The target was the SsuA/THI5-like domain-containing protein from Cyanophyceae.

Target sequence: MSNYTKDRKITEFWYTRCPVPTVSGIALDLGWLDKTFAKDGISFKSLRAEQERSVRESHFDHTLKGLFREGGNIPAIWARATGKDTRAIALTWVDEYQAILTLPDSDITKPADLRGRRLALPLRTQSQIDFSRAMAQRGFLSALSLAGLNENDVHFVDLHARETDLREALPGGIQQSHFYQAELAGLFWGEVDAIYVKGAPGADLSAIHKLRVVFDLGKHSDPLIRVNNGTPRTITVNADLVEQRPDLIVKYLACLLQTSKWAESHSEDVVKTVSIETGGSEEAVRKAYGSELHLRLRPDLSTQWIAALKSQKDFLLKWGFIPADFDIDAWIASEHLAEAQELVSKLEELTLI

Starting minibinder: MSKKQLFRLIRFYQMQLIMLEEEEDDVAEAKEELEDSDDDDDDDDDDDDDDEEEFLEAMLEVYKDLSEPIKEIIKTLQEMLEESE

A model of the two together, with the target as the first chain:
Amino acid sequence: MSNYTKDRKITEFWYTRCPVPTVSGIALDLGWLDKTFAKDGISFKSLRAEQERSVRESHFDHTLKGLFREGGNIPAIWARATGKDTRAIALTWVDEYQAILTLPDSDITKPADLRGRRLALPLRTQSQIDFSRAMAQRGFLSALSLAGLNENDVHFVDLHARETDLREALPGGIQQSHFYQAELAGLFWGEVDAIYVKGAPGADLSAIHKLRVVFDLGKHSDPLIRVNNGTPRTITVNADLVEQRPDLIVKYLACLLQTSKWAESHSEDVVKTVSIETGGSEEAVRKAYGSELHLRLRPDLSTQWIAALKSQKDFLLKWGFIPADFDIDAWIASEHLAEAQELVSKLEELTLI
Amino acid sequence: MSKKQLFRLIRFYQMQLIMLEEEEDDVAEAKEELEDSDDDDDDDDDDDDDDEEEFLEAMLEVYKDLSEPIKEIIKTLQEMLEESE
């Protein structure tokens, strides 16, 4: 069961990340996670390269032991809500392009014009958690709220979408560019009037097809309007590791804090790394995440970000994406980030010796 | 050509592009399924698997090559639309 008992030496951890800007992805690509844990004899193995599909599914359901995950909050919330014993040890917040789009010749030009319209919800029935559907539904509901509208003022239309697999999401791969294929087909064939997109793939398809931006949620001043799968992202790990080896959790977070500090003065390196990670061009990365991406990678547990996470959980529960409620504050393990911050501060004081 | 005619023509090519991408994804899934079965350790006499993998790889290249001219047509028509405004 547990791999962390004193009878068994830990030699490896599993790691997974979404194909989006992550501080842990940068730390891994620079070799700093392996360097940090070298004296412990621990190396990190990537789920993305694993051939067994059941192992790769741990990206969503967090069943593999010794797994560190940084990514969208929807799979993490779902895994916890279904009884997986995880802890959220930190959050990150990387604002991104997230837009309601329509055809360029449409008379839909603002959120109020969505009244009575057909709004696309992708449907992936083979996925353990249909996170793309949840993203679209929240995006539309947030846009509708700006006009005093709700779900009773519109027609949500299910569009059957191609199932996705982590292995299929190759750097520069077709799978990233085709993520919104069902939505685009529904729009071009006249089955729906508006679609939701986000990130570098969303920015690319919007530009390529010259679609009309009804509203860019990512630019709204209210962070609760900007809440979706990547705002905030969750950094999660198995609870038994947090309980049995908090020293390794602190080490991990200290590495991420140092990586985020490095990123603040390395904008071009960050954009290049993220371009490779997301499979988009550097231009697409800058368009989707803005010129200050390199400043927004720091892990934190601010009350504002925790409130946003609670808002997301409440949305997922209300709309049936998760089967049960749970306590976000009990899920968060906040002491390890605080200890990592103190450690990093002390190391900075000593570097002048 | 009128703006209405341009929008219709652009829409036609956008639909063609999506259909090609769906076929490309079907081929990619078939290739993925073949690679998963190739982890079997005892099938030295099955030349059909090697030929099928090569065929699927070639099909992926063909679909990518067909998509590029359609993207260029869409771009040209969009530029014509902008000039008519």

Every structure and binding outcome here was computed rather than measured.

## Candidate 1

We begin with R11F+L17Q+E22Y+E24F, after which modelled binding fell far below that of the starting design. Originally, binder R11 had formed a salt bridge with target D105 and rested against F188, while binder E22 and E24 had met target R162 and I174, respectively. The mutant could not be placed reliably, and no single mutation could be blamed.

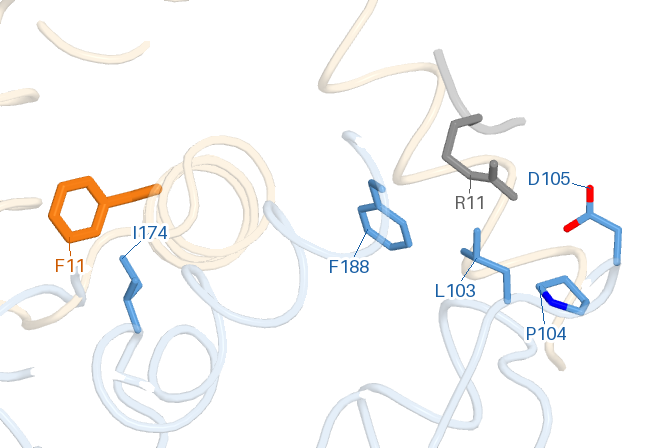
R11F overlaid on the earlier pose near target D105 and F188, with the old side chain gray, the new one orange and target residues blue. These views use one predicted model apiece and draw its polar contacts as dashes; the text counts only contacts that most of the models share.

## Candidate 2

E21T+E22P+E29R+D36T left predicted binding about unchanged. Binder positions 29 and 36 gave up salt bridges to target R162 and R167. But the binder shifted, bringing T21 and P22 against target I174 and pairing binder E23 with R162. Those gains may have offset the losses. The starting design stayed.

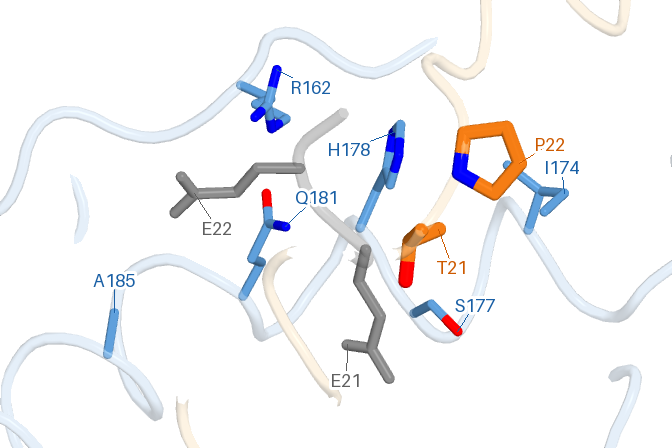
E21T and E22P beside target R162, I174, S177 and H178.

## Candidate 3

The Q14S+L17N+D25L+E32W change hurt predicted binding badly. Binder Q14 had hydrogen-bonded to target H209, and binder D25 and E32 had paired with target R162 and R167. Removing so many polar links together may have been too costly, but there was no trustworthy pose to inspect.

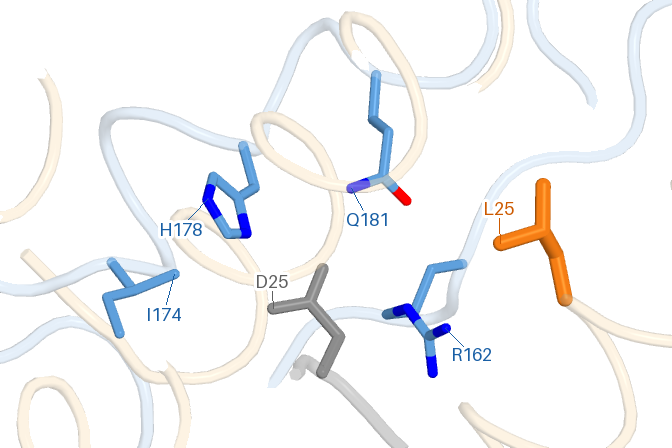
D25L overlaid on the earlier pose, among target R162, H178 and Q181.

## Candidate 4

With R11Y alone, expected affinity decreased sharply, and the binder's placement became uncertain. Think about what arginine had offered: a long stem to lie against target F188 and a positive tip for target D105. Tyrosine could supply a greasy surface but no positive charge, so the salt bridge was a likely missing piece.

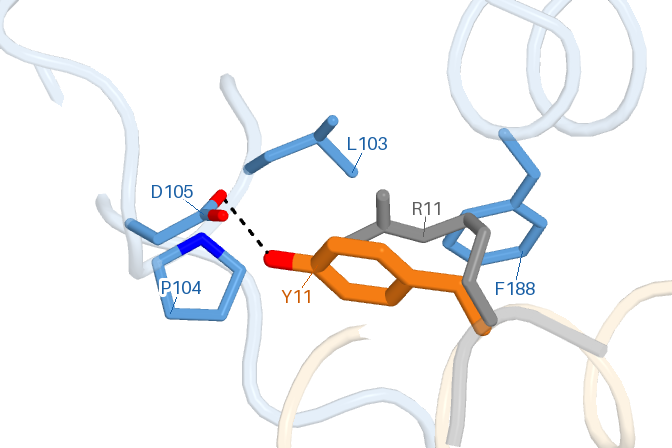
R11Y with target L103, P104, D105 and F188.

## Candidate 5

After D25E+E32R+D39N, modelled binding moved neither clearly up nor down. Binder E25 still touched target R162 and H178, but lacked aspartate's salt bridge and hydrogen bonds and sat near the like charge of target E168. Reversing the charge at binder position 32 switched its partner from target R167 to E168, perhaps in compensation. The mutations were not kept.

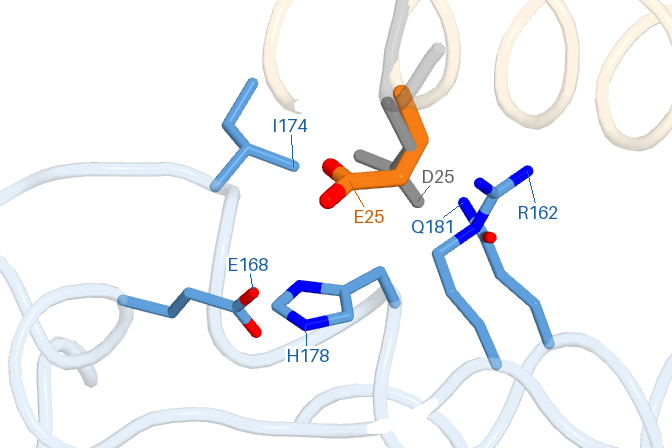
D25E near target R162, E168 and H178.

## Candidate 6

R11L+L17V+E32K greatly weakened predicted binding, and no dependable complex emerged. Leucine, like phenylalanine and tyrosine before it, could not replace the charge pairing of binder R11 with target D105. That made it the natural suspect, although the other two mutations could have contributed.

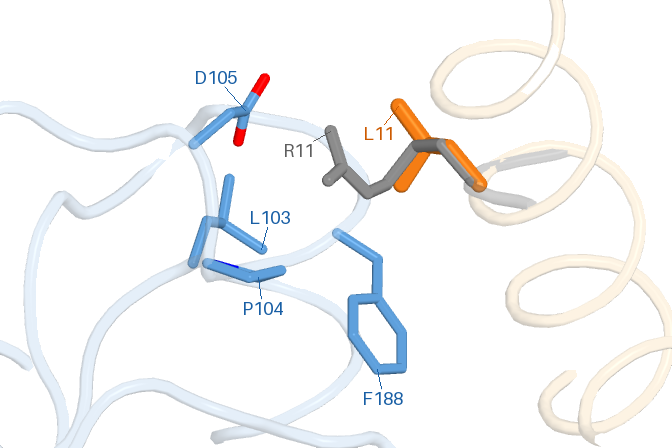
R11L overlaid on the earlier pose, beside target D105 and F188.

## Candidate 7

The E21Q change helped predicted binding and gave us a new best design so far. Binder position 21 lay against target H178 both before and after, so the contacts alone did not explain the gain. Glutamine kept roughly the same shape without the charge, which may have eased repulsion along this very acidic stretch of the binder's first helix.

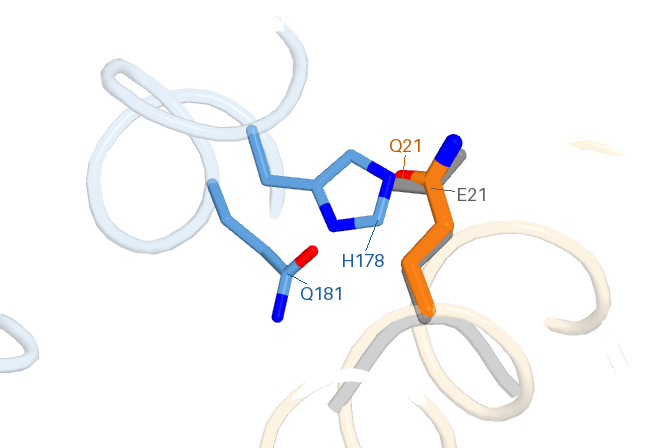
E21Q next to target H178 and Q181.

## Candidate 8

With E22P added to that design, expected affinity decreased. Binder E22 had held target R162 through a salt bridge and a backbone hydrogen bond, and had also bonded to target Q181. Proline instead touched target I174 in a shifted pose, and binder D25 lost R162 too. Proline can distort a helix, yet candidate 2 had tolerated it, so its cost apparently depended on the surrounding sequence.

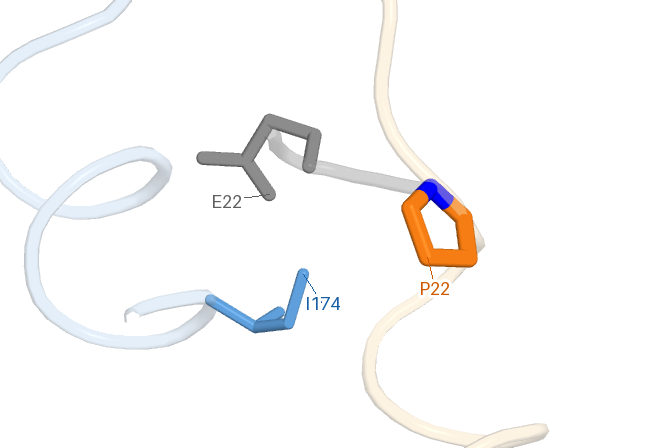
E22P near target I174, with the old binder overlaid on the new pose.

## Candidate 9

After D25M, modelled binding moved upward, and the mutation was kept alongside E21Q. Here the binder surrendered a salt bridge to target R162 and hydrogen bonds to H178 and Q181, and methionine lay against those same residues instead. Meanwhile, binder Q21 picked up a hydrogen bond to Q181, and binder E24 one to H178. A long nonpolar side chain seemed to suit this surface while its neighbours took over the polar work.

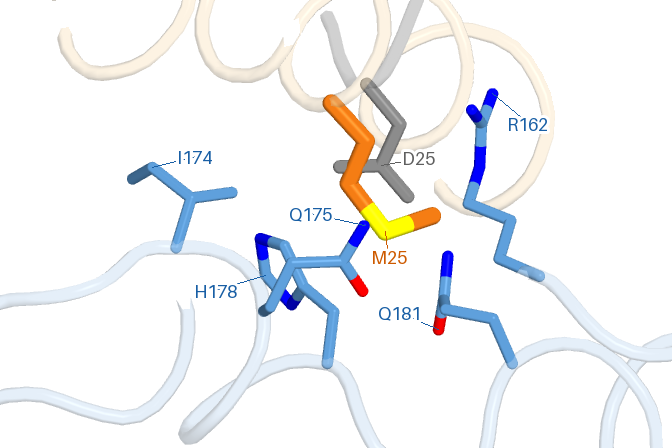
D25M among target R162, H178 and Q181.

## Candidate 10

F7W+E24K+E82G weakened predicted binding by a wide margin. Binder W7 still met target P104 and D105, as phenylalanine had. However, binder K24 lost glutamate's contact with target I174 and its hydrogen bond to H178, while G82 lost only a glancing touch on target K210. That pointed toward position 24, though the bulkier ring or a helix-loosening glycine could also have mattered.

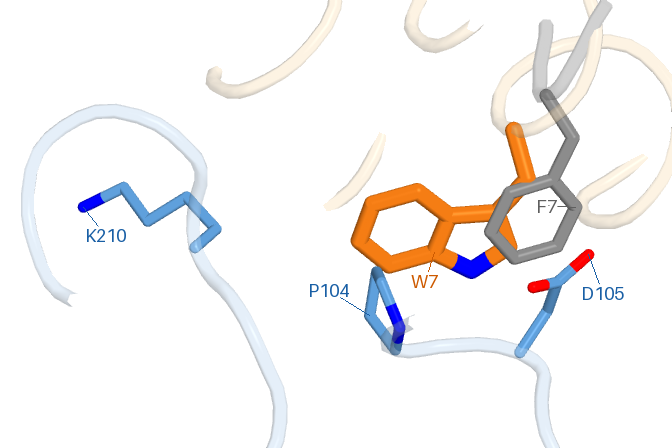
F7W beside target P104 and D105.

## Candidate 11

The Q78E change hurt predicted binding severely. From the binder's second helix, Q78 had hydrogen-bonded to the target backbone at I208 and H209. Glutamate stayed against target K210 but lost those bonds, and binder Q14 lost its own bond to H209. A plausible reading was that a negative charge sat poorly near backbone oxygens, even with a lysine close by.

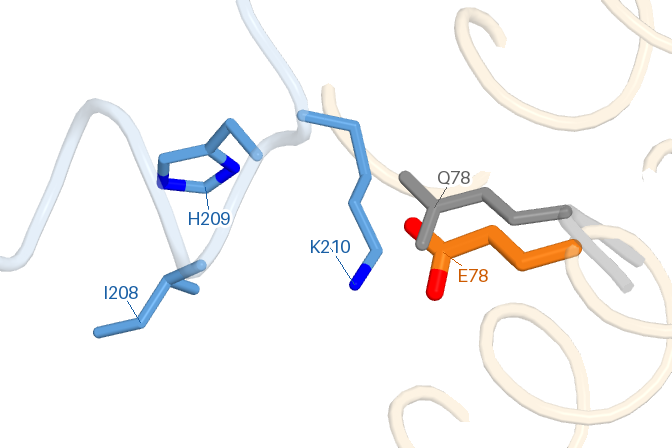
Q78E with target I208, H209 and K210.

## Candidate 12

With L17Y+E22D+D39N, expected affinity decreased. Binder Y17 made fuller contact with target H209, and D22 preserved the links to target R162, while N39, in the loop, only grazed target Q51. Elsewhere, binder Q21 lost its hydrogen bond to target Q181, and M25 lost contact with it. Those losses may have outweighed the gains, which included new salt bridges to target R56 and R167.

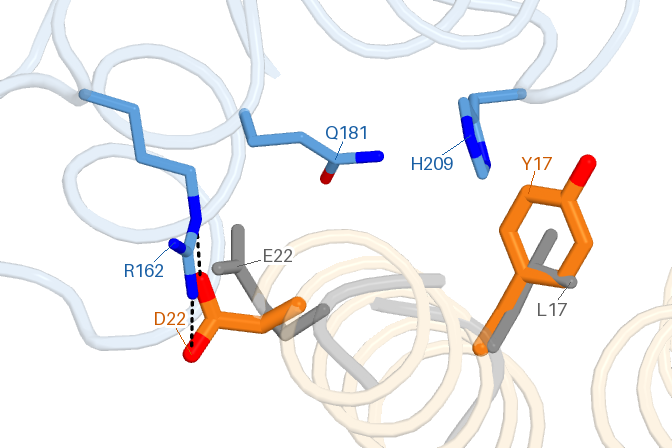
E22D and L17Y with target R162, Q181 and H209.

## Candidate 13

After E32Y+D39Y+Q78F, modelled binding rose above the best design so far, and all three mutations were carried forward. Binder Y32 touched target E168 as glutamate had, but without the like charge, and Y39 let go of target Q51. Binder F78 traded hydrogen bonds for packing against target P104, H209 and K210. So those bonds were not indispensable, although we could not separate the ring's contribution from the removal of two acidic side chains.

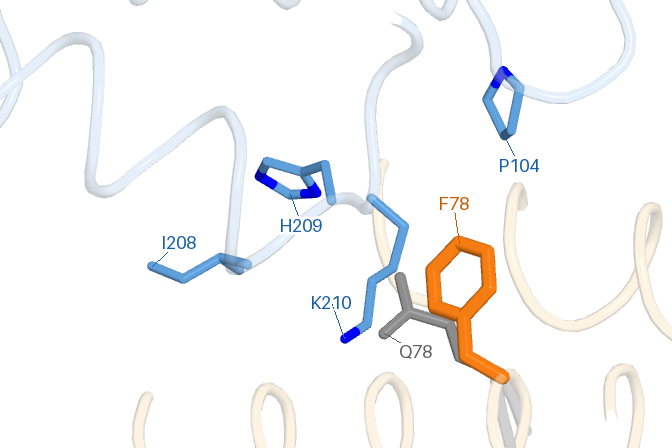
Q78F among target P104, I208, H209 and K210.

## Candidate 14

M15K+D26T+A28T sharply weakened predicted binding, leaving no credible bound arrangement. Binder M15 had rested on target F188 and W189, D26 had formed a salt bridge with target R162, and A28 had sat against target I174. We had several possible causes: a new charge beside aromatic rings, a lost salt bridge, and two branched threonines, which tend to fit helices poorly.

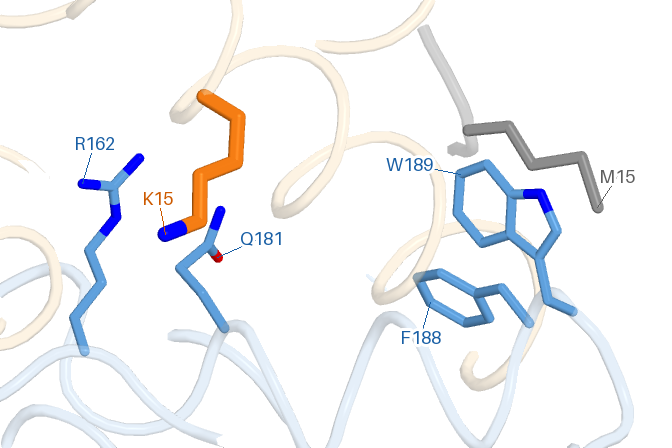
M15K overlaid on the earlier pose, near target F188 and W189.

## Candidate 15

The L6Y+M15K+M25W+I74L change helped predicted binding and was kept. Where binder M25 had by now touched only target R162 and H178, tryptophan also reached I174, Q175 and Q181. That broader coverage was the likeliest benefit, though it was never tested alone. Binder Y6 made no lasting contact, and L74 merely brushed target I208 and H209.

Notice that binder K15 still lay on target F188 and W189, as lysine's long stem allows. M15K was therefore tolerable here, which turned suspicion in the previous candidate toward the threonines.

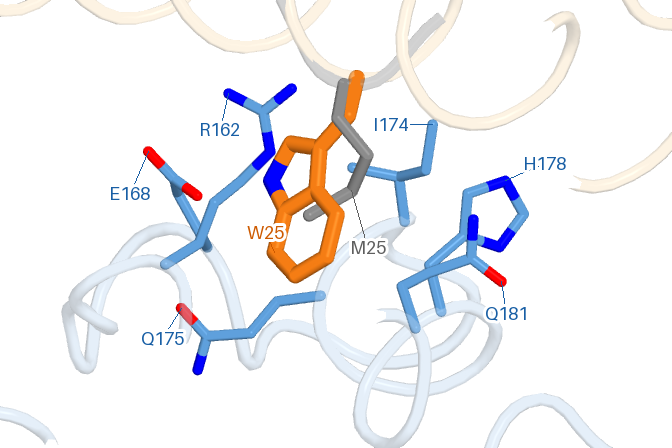
M25W among target R162, I174, Q175, H178 and Q181.

## What the predictions favored

Candidate 15 was the best design overall, with a confidently modelled interface and far better predicted binding than the start. Relative to the starting sequence, it carried L6Y+M15K+E21Q+D25W+E32Y+D39Y+I74L+Q78F.

Final sequence: MSKKQYFRLIRFYQKQLIMLQEEEWDVAEAKYELEDSDYDDDDDDDDDDDDEEEFLEAMLEVYKDLSEPIKEILKTLFEMLEESE

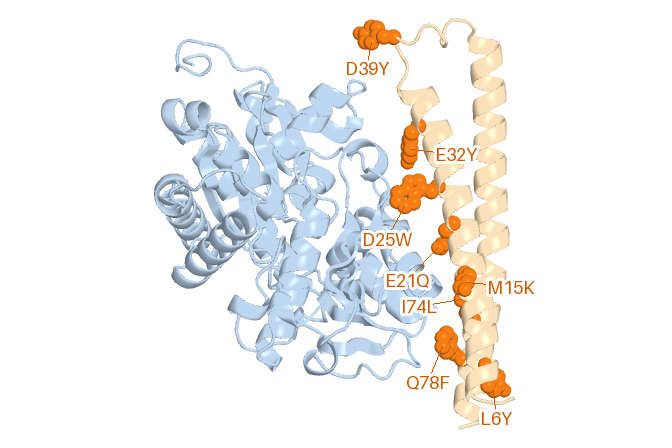
The final complex, with the target pale blue, the binder pale orange and side chains that differ from the start as orange spheres.

So what did this target want? The predictions favored a first helix that carried most of the interface. At one end, binder F7 met target P104, and R11 paired with target D105. Next, binder Q14, K15, I18 and M19 covered the aromatic patch at target F188 and W189, with either methionine or lysine serving at position 15.

Around target I174, H178 and Q181, the favored binder had neutral glutamine at 21, glutamate at 24 and a large hydrophobic side chain at 25. Acidic binder residues at 22, 26 and 29 paired with target R162, while Y32 and D36 met target R167. On the second helix, phenylalanine at 78 fitted against target P104, H209 and K210.

The clearest things to avoid were replacing binder R11 with an uncharged, greasy residue, putting glutamate at 78, and introducing proline alone at 22. Lysine at 24 and threonines at 26 and 28 also deserved caution, though they were only ever tried alongside other mutations.